# Antibody edits against large ribosomal subunit protein uL23

Target, uL23: MRIMDARDVVLAPLITEKSMANTMGQQYTFRVASAATKTQIRHAVEDIFKVNVTKVNTTNVKGKMKSFSRRRARPTSGKQSDWKKAIVTLKDGQKIELGGVNFFEQ

Starting antibody Fv, with heavy (HC) and light (LC) chains each numbered sequentially: VH: QVQLQQSGAELSKPGASVKMSCKASGYTFADHPMHWIKQRPGQGLEWIGYISLLYGSIEYNQNFKDKATLTADKSSSTAYMELSSLTSEDSAVYYCARGLTDFEYWGQGTTLTVSS VL: DIQLTQSPSSLAVSAGDNVTMSCKSSQSLPENPFGLIFFAWYQQKPGQSPKLLIYWVSKRESGVPDRFTGSGSGTDFTLTISRVQVEDLAIYYCHQSYKGPTFGGGTKLEIK

Co-folded model of the target and the binder:
Amino acid sequence: MRIMDARDVVLAPLITEKSMANTMGQQYTFRVASAATKTQIRHAVEDIFKVNVTKVNTTNVKGKMKSFSRRRARPTSGKQSDWKKAIVTLKDGQKIELGGVNFFEQ
Amino acid sequence: QVQLQQSGAELSKPGASVKMSCKASGYTFADHPMHWIKQRPGQGLEWIGYISLLYGSIEYNQNFKDKATLTADKSSSTAYMELSSLTSEDSAVYYCARGLTDFEYWGQGTTLTVSS
Amino acid sequence: DIQLTQSPSSLAVSAGDNVTMSCKSSQSLPENPFGLIFFAWYQQKPGQSPKLLIYWVSKRESGVPDRFTGSGSGTDFTLTISRVQVEDLAIYYCHQSYKGPTFGGGTKLEIK
């Protein structure tokens, strides 16, 4: 499986209370392609958001098995894909606005 | 500082091929895609394609799939474009540009003239 | 392919005037998961390479004066230049990269 460009690497922001708090420390969390390397993630974030990245940490997240709640002779299940989380640290003084939200605005 | 230095003007005959270059400096060449854009005299801009060593991808505008061939040499930080089977329609200025979704850095352009 | 149609093709104004030019996309340009629309404006002065002016519809590139304003969504996008200066003589191109990069045909701005 080949990654075509940066837009295939950085898929979506991960917005949780923890990830929002991390932006106080110049850290932003993204859902990324499971095959992406730290170097690909760094440059994809830099190219997409026009920032400088100083550090990338990644964590693989296991997909969960789904079970349908309807009664059946056997459960029908669909496995959610494994995915990768990236925590990206920006150069001091830089920020990323996600969905038009400035995390440092106050 | 990022600079893209393109090769000099070319004069060619119909039916020939030409290979032009774009030498990058001021950044790690292999980490960023290189695009090529055509501009005919008095006309607009037309995207040809890009090459990315980092992502292992080459993409072409459908109109240039049988016209242009993009290559790159990491060791010399140089991107190349070869145009084949030249016609008068290939007479244009050709730019290399660095970027992803928009092009922040442009070369100075290489003028190609195809005449019989 | 996404076609971008710019209007007008050319215009001439006096220094100090305000100008507006438009770019119409053949199909709607969506926001990506980050809320970004990959739409840009380029300026090309005589004898020079194109220069990125505005990206993400409305964000000015570093060094671009605040008299340049980009706006729009969907299929309709606008570049406004307030208090036009003699140095703004150029051809202006719109650009999208949502679906294969394409450029508009350009709007030539002349200063009387």
């Amino acid at each position: 499986m080949r990654i075509m460009d940066a837009r295939d690497v950085v898929l979506a922001p991960l917005i949780t209370e923890k990830s929002m708090a991390n932006t106080m420390g110049q850290q932003y969390t993204f859902r990324v392609a499971s095959a992406a390397t730290k170097t690909q993630i760094r440059h994809a974030v830099e190219d997409i958001f026009k920032v400088n990245v100083t550090k990338v940490n990644t964590t693989n997240v296991k997909g969960k098995m789904k079970s349908f709640s309807r009664r059946r002779a056997r459960p029908t299940s669909g496995k959610q894909s494994d995915w990768k989380k990236a925590i990206v640290t920006l150069k001091d003084g830089q920020k990323i606005e996600l969905g038009g939200v400035n995390f440092f605005e106050q | 500082q990022v600079q893209l230095q393109q090769s000099g003007a070319e004069l060619s005959k119909p039916g020939a091929s030409v290979k032009m270059s774009c030498k990058a400096s001021g950044y790690t060449f292999a980490d960023h895609p290189m695009h090529w854009i055509k501009q005919r005299p008095g006309q607009g801009l037309e995207w040809i394609g890009y090459i990315s060593l980092l992502y292992g991808s080459i993409e072409y505008n459908q109109n240039f799939k049988d016209k242009a061939t993009l290559t790159a040499d990491k060791s010399s930080s140089t991107a190349y474009m070869e145009l084949s089977s030249l016609t008068s329609e290939d007479s244009a200025v050709y730019y290399c540009a660095r970027g992803l979704t928009d092009f922040e850095y442009w070369g100075q352009g290489t003028t190609l003239t195809v005449s019989s | 392919d996404i076609q971008l149609t710019q209007s007008p093709s050319s215009l001439a104004v006096s220094a100090g005037d305000n100008v507006t030019m438009s770019c119409k996309s053949s199909q709607s340009l969506p926001e990506n998961p980050f809320g970004l629309i990959f739409f840009a404006w380029y300026q090309q002065k005589p004898g020079q390479s194109p220069k990125l002016l505005i990206y993400w519809v409305s964000k000015r590139e570093s060094g671009v004066p605040d008299r340049f304003t980009g706006s729009g969504s969907g299929t309709d996008f606008t570049l406004t230049i307030s208090r036009v200066q003699v140095e703004d003589l150029a051809i202006y191109y719109c650009h999208q990269s949502y679906k294969g990069p394409t450029f508009g045909g350009g709007t030539k701005l002349e200063i009387k």

No binding was measured; all structures and outcomes here are computed predictions.

## The CDR-H2 and CDR-L1 contacts

The first mutant combines HC glutamate 59 to valine with LC phenylalanine 34 to leucine. Predicted binding is greatly diminished, and the starting antibody remains the working design. HC Glu59 originally rests against target Met4, while LC Phe34 sits among target Val10, Leu11, Ala12, Pro13, Phe30 and Phe49. The mutant cannot be placed reliably. Leucine may fill this hydrophobic pocket less fully, though either edit could be responsible.

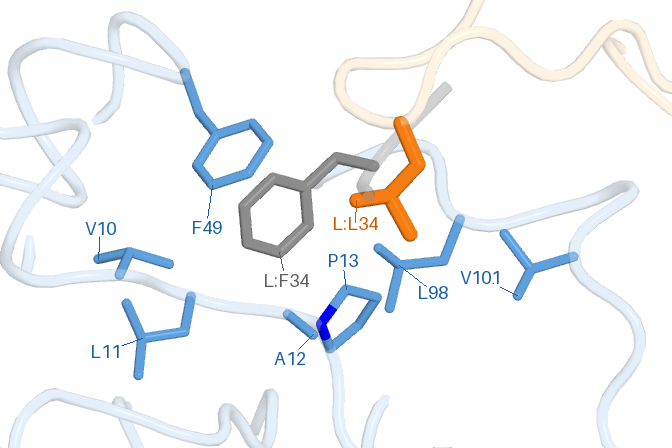
LC phenylalanine 34 (gray) to leucine (orange), with target residues including Val10, Pro13 and Phe49 in blue. Only one of the repeated predictions is pictured each time, with dashes for its possible hydrogen bonds; only those that persist from model to model count as bonds in the text.

With HC tyrosine 50 to phenylalanine and serine 57 to arginine, modelled binding appears much weaker. Both original residues hydrogen-bond to the backbone of target Met4. Removing both hydroxyls while adding a bulky charge may loosen that segment, but no dependable complex emerges to confirm it.

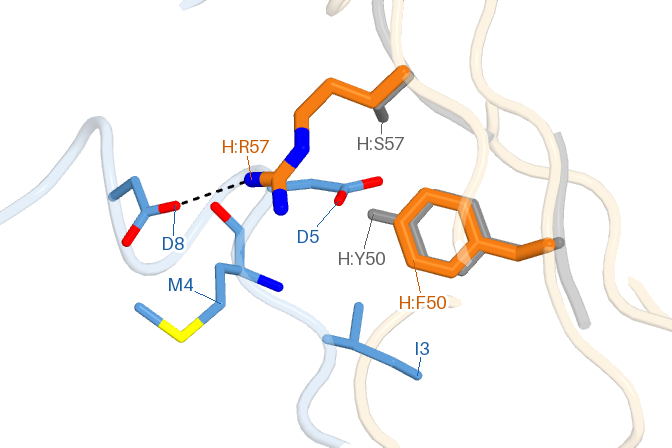
HC tyrosine 50 to phenylalanine and serine 57 to arginine, beside target Ile3, Met4 and Asp5.

## Around target Lys50 and Arg7

Under HC aspartate 31 to tyrosine, aspartate 102 to threonine and glutamate 104 to alanine, plus LC tyrosine 98 to lysine, predicted affinity falls sharply. In the working design, HC Asp31 hydrogen-bonds to target His43, HC Asp102 and Glu104 form salt bridges with target Lys50, and LC Tyr98 grazes target Arg7. The mutant's placement is uncertain, and losing both acidic partners of that lysine is one plausible cause.

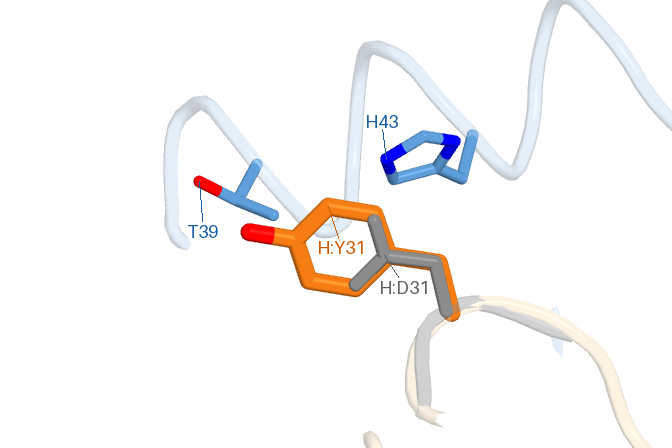
HC aspartate 31 to tyrosine, overlaid on the earlier pose near target Thr39 and His43.

The LC serine 97 to glycine mutant is set against the working design, and its predicted binding is superior. A backbone hydrogen bond to target Arg7 gives way to a faint contact. Elsewhere, HC Leu54 reaches target Thr39, and the HC Tyr55 backbone replaces HC Tyr50 in bonding to target Met4. Glycine may let CDR-L3 settle more freely, although the local contacts do not explain the gain. The edit is kept.

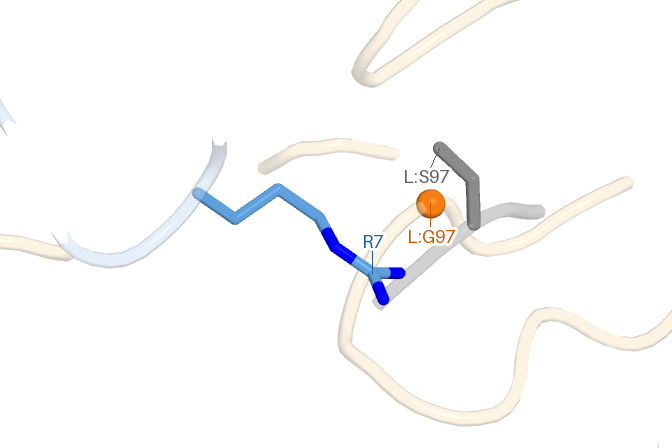
LC serine 97 to glycine, beside target Arg7.

## The target's N-terminal segment and hydrophobic pocket

Here HC leucine 53 to isoleucine is examined. Computed binding is diminished by it. Leucine only brushes target Met1, while isoleucine makes no consistent contact and the antibody sits differently. Branching nearer the backbone may alter the shape of CDR-H2.

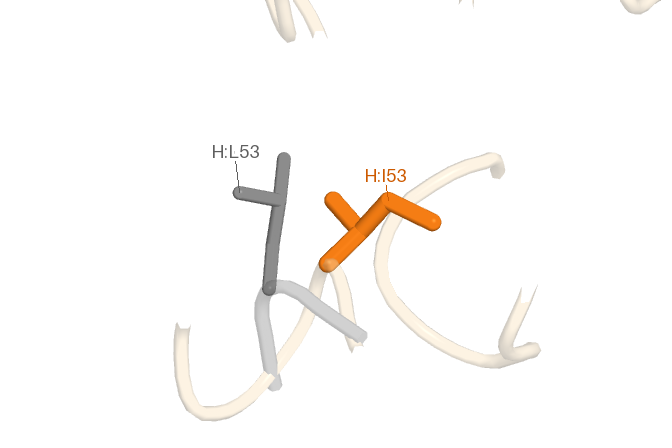
HC leucine 53 to isoleucine, with the earlier antibody overlaid on the new pose.

In the presence of HC tyrosine 55 to isoleucine, predicted binding appears greatly reduced. The tyrosine lies against target Met4, Ala6, Val9 and Gln40 and hydrogen-bonds to the backbone of target Gln40 and Ala44. The mutant finds no reliable orientation, probably because isoleucine lacks the reach and hydroxyl to bridge these two parts of the target.

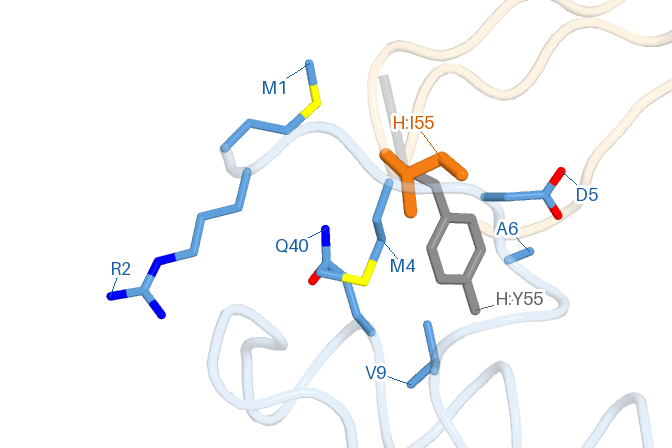
HC tyrosine 55 to isoleucine, overlaid on the earlier pose near target Met4, Ala6, Val9 and Gln40.

Under HC histidine 32 to asparagine and leucine 53 to isoleucine, with LC tryptophan 56 to methionine and glycine 97 to tryptophan, computed affinity drops steeply. The edits replace HC His32, which hydrogen-bonds to target Asp47, remove a ring from target Phe49 and add bulk near target Arg7. One is already unfavorable alone, and without a trustworthy complex their effects cannot be separated.

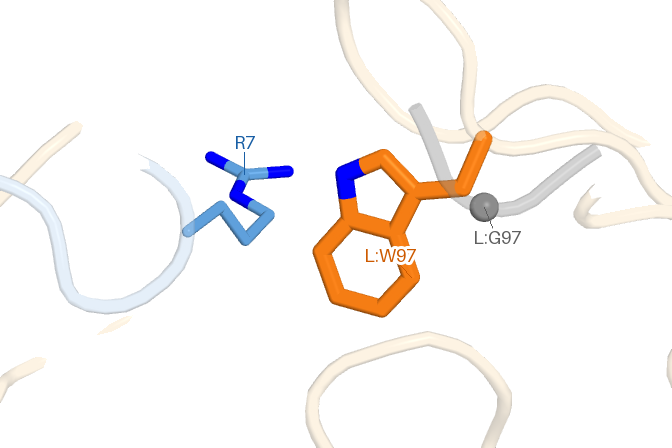
LC glycine 97 to tryptophan, overlaid on the earlier pose near target Arg7.

A mutant carrying HC tyrosine 55 to aspartate, glutamate 59 to histidine and leucine 100 to tryptophan, plus LC proline 33 to methionine, is compared with the working design. Its predicted binding is far inferior, and its position is unresolved. Beforehand, HC Glu59 lies near the like-charged target Asp5, HC Leu100 touches target Ala6, Arg7, Asp47 and Ile48, and LC Pro33 meets target Ala12. A short acid in the largely nonpolar site of HC Tyr55 is a likely contributor.

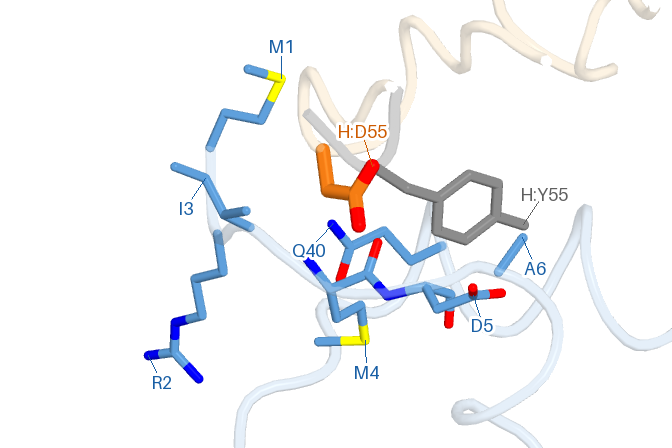
HC tyrosine 55 to aspartate, overlaid on the earlier pose near target Met4, Asp5 and Gln40.

Next, HC tyrosine 55 to leucine is examined alone. Modelled binding is severely diminished, with no credible arrangement on the target. As with isoleucine, hydrophobicity alone seems unable to replace a flat, hydroxyl-tipped ring between target Met4 and Gln40.

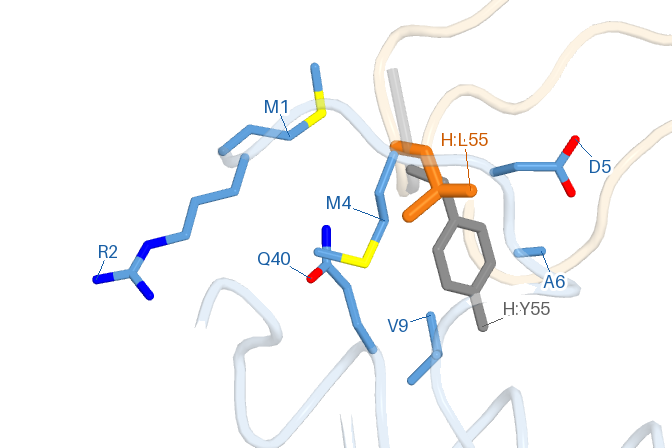
HC tyrosine 55 to leucine, overlaid on the earlier pose near target Met4, Val9 and Gln40.

With HC leucine 54 to asparagine and LC phenylalanine 34 to tyrosine, predicted binding appears far weaker. HC Leu54 covers target Thr39, Gln40 and His43, and LC Phe34 occupies the pocket around target Pro13 and Phe49. Both edits add polar groups that may be costly to bury, though the new contacts cannot be established.

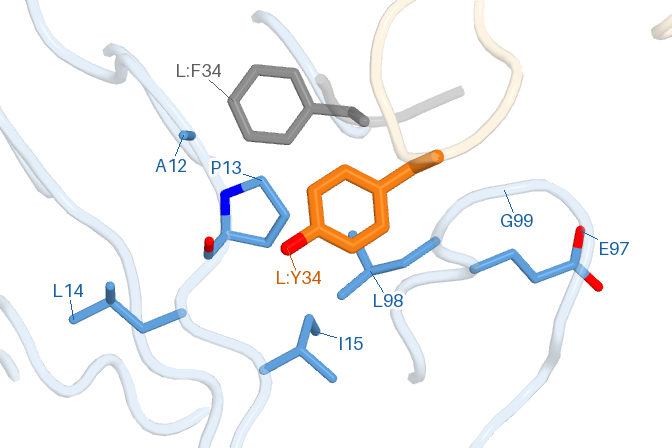
LC phenylalanine 34 to tyrosine, overlaid on the earlier pose near target Ala12, Pro13 and Leu98.

## CDR-H1 and CDR-H3 along the target helices

Under HC aspartate 31 to asparagine and aspartate 102 to valine, predicted affinity hardly moves, and neither edit is kept. Asparagine preserves the hydrogen bond to target His43, so charge seems unnecessary there. Valine gives up a salt bridge to target Lys50, but LC Glu61 forms a new one that may compensate.

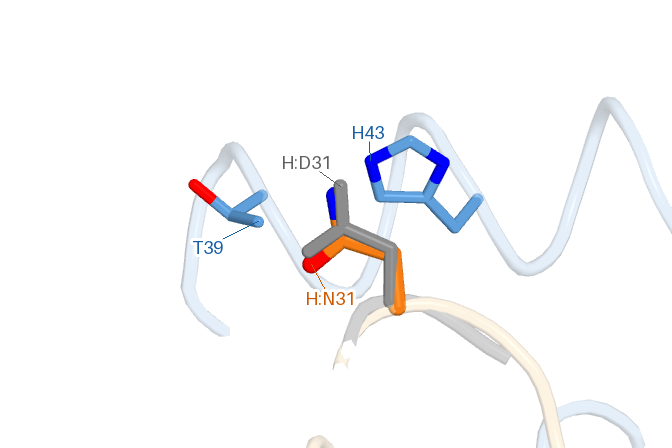
HC aspartate 31 to asparagine, beside target Thr39 and His43.

The mutant with HC leucine 100 to tryptophan and LC phenylalanine 38 to tyrosine is set against the working design, and its computed binding is superior. HC Trp100 retains contact with target Ala6 and Asp47 and trades Arg7 and Ile48 for Asp5. LC Tyr38 only skims target Ile48, where phenylalanine sat closely, and HC Tyr50 regains its bond to target Met4. The broad indole may suit this surface, but neither edit is isolated. Both are carried forward.

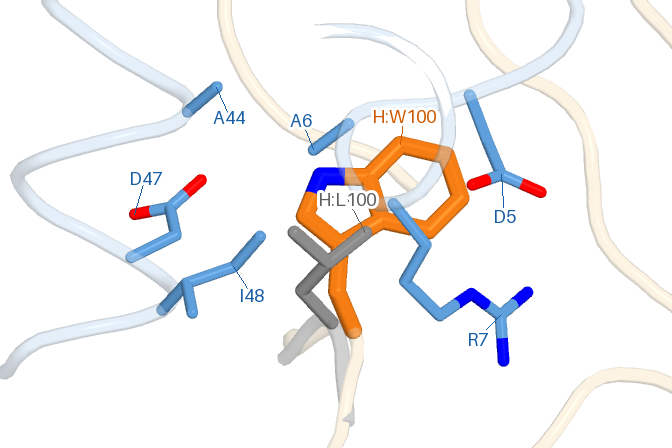
HC leucine 100 to tryptophan, among target Asp5, Ala6, Arg7, Asp47 and Ile48.

Here HC aspartate 31 to tyrosine, glycine 56 to aspartate and threonine 101 to valine are examined with LC isoleucine 37 to leucine. Predicted binding is enhanced, and all four are kept. HC Tyr31 exchanges a hydrogen bond to target His43 for packing across both Thr39 and His43. HC Asp56 keeps a backbone bond to target Arg2, HC Val101 eases away from target Arg7, and LC position 37 still makes no regular contact. HC Trp100 now hydrogen-bonds to target Asp5 and reaches Ile48, while HC His32 loses its bond to target Asp47. Wider coverage of the helices may explain the joint gain.

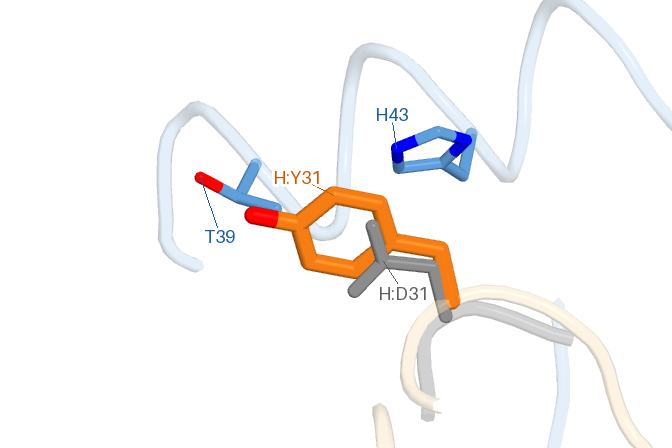
HC aspartate 31 to tyrosine, beside target Thr39 and His43.

In the presence of HC tyrosine 31 to glutamate, serine 57 to threonine and isoleucine 58 to valine, plus LC glycine 97 to asparagine, modelled binding appears greatly diminished. HC Glu31 adds a hydrogen bond to target His43, HC Thr57 keeps the bond to target Met4, and HC Val58 loses only a marginal contact. Target Arg7, however, loses both a backbone bond that LC Gly97 has by now formed and its contact with LC Lys99. A disturbed CDR-L3 may therefore contribute.

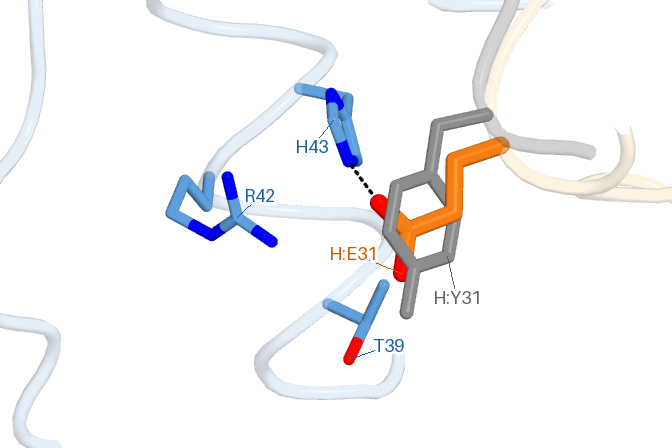
HC tyrosine 31 to glutamate, beside target Thr39, Arg42 and His43.

## CDR-H2 and the light-chain face

Under HC tyrosine 31 to methionine and serine 57 to tyrosine, with LC proline 33 to leucine and tyrosine 55 to tryptophan, predicted affinity moves far downward. Each new side chain touches the same target residues as before. However, HC Tyr57 lacks serine's hydrogen bond to target Met4, and HC Leu54 loses its bond to target Gln40 and its contact with Thr39. Added bulk may displace CDR-H2, outweighing new LC contacts with target Arg7, Ile48 and Leu98.

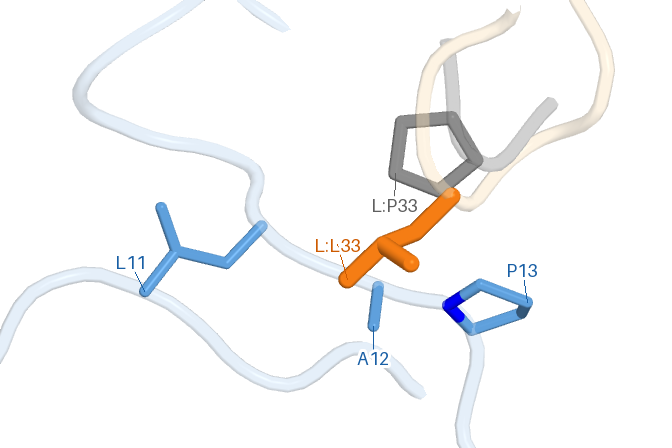
LC proline 33 to leucine, beside target Leu11, Ala12 and Pro13.

The HC aspartate 56 to lysine mutant is compared with the working design, and its predicted binding is about the same. Lysine loses the backbone hydrogen bond to target Arg2, suggesting that neither this bond nor the charge matters much. Aspartate stays.

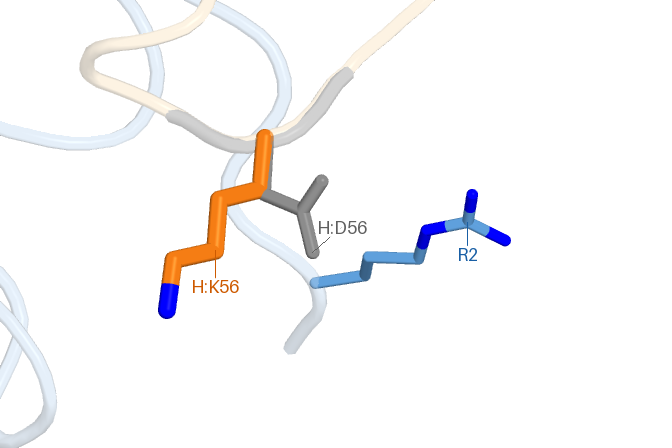
HC aspartate 56 to lysine, near target Arg2.

Here HC tyrosine 55 to proline is examined. Computed binding is greatly diminished, and no well-defined complex results. Proline removes the ring that spans target Ile3 to Ala6, Val9 and Gln40, and it may also distort the loop backbone.

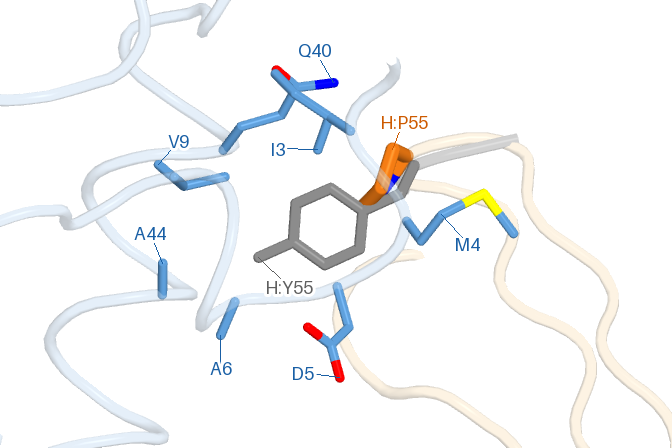
HC tyrosine 55 to proline, overlaid on the earlier pose near target Met4, Ala6, Val9 and Gln40.

With LC tyrosine 55 to phenylalanine, predicted binding appears essentially unaffected, and the edit is not kept. Either ring at this framework position lies against target Lys50, so the hydroxyl seems dispensable. The bond between HC Asp56 and target Arg2 again disappears without evident cost.

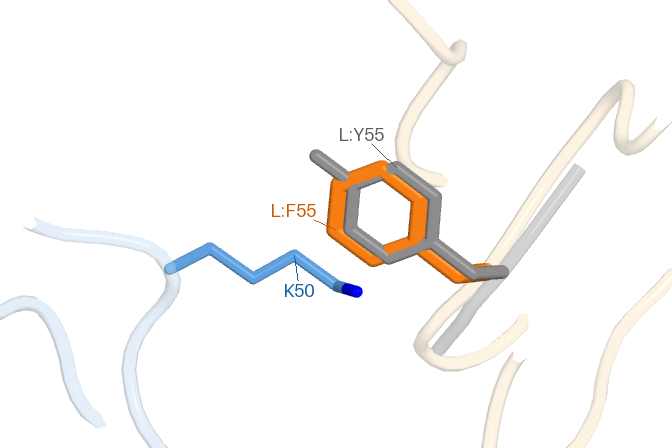
LC tyrosine 55 to phenylalanine, beside target Lys50.

## The whole interface

The best design carries HC Tyr31, Asp56, Trp100 and Val101 with LC Leu37, Tyr38 and Gly97. It is predicted to bind far better than the starting antibody, through a confidently modelled interface.

Final sequence: VH: QVQLQQSGAELSKPGASVKMSCKASGYTFAYHPMHWIKQRPGQGLEWIGYISLLYDSIEYNQNFKDKATLTADKSSSTAYMELSSLTSEDSAVYYCARGWVDFEYWGQGTTLTVSS VL: DIQLTQSPSSLAVSAGDNVTMSCKSSQSLPENPFGLLYFAWYQQKPGQSPKLLIYWVSKRESGVPDRFTGSGSGTDFTLTISRVQVEDLAIYYCHQGYKGPTFGGGTKLEIK

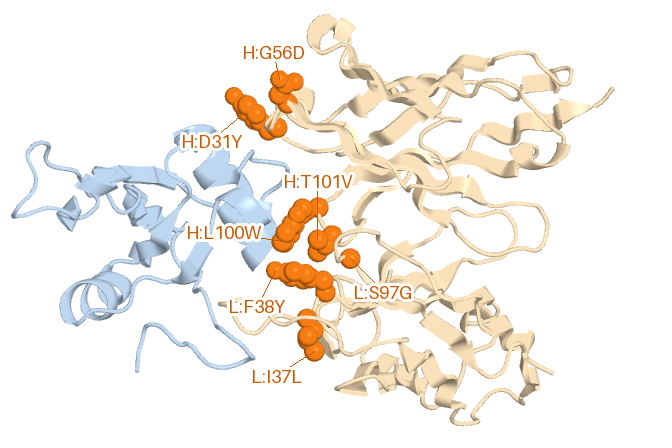
The final complex, with the target pale blue, the antibody pale orange and side chains that differ from the start as orange spheres.

The predictions most clearly favor tyrosine at HC 55, between the target's N-terminal segment and Gln40; isoleucine, leucine and proline are each strongly disfavored there. Single edits also favor glycine over serine at LC 97 and leucine over isoleucine at HC 53. HC 56 tolerates either charge, and LC 55 accepts tyrosine or phenylalanine.

Less certainly, combined edits favor LC Phe34 in the hydrophobic pocket, a nonpolar HC Leu54 and an aromatic HC Tyr31 over target Thr39 and His43, and a broad HC Trp100 between target Asp5 and Asp47. They also favor hydroxyls at HC 50 and 57 for the backbone of target Met4, and acidic partners for target Lys50. The changes to avoid appear to be shrinking LC Phe34, adding polarity there or at HC 54, placing bulk at HC 57 or LC 97, and removing both CDR-H3 acids together.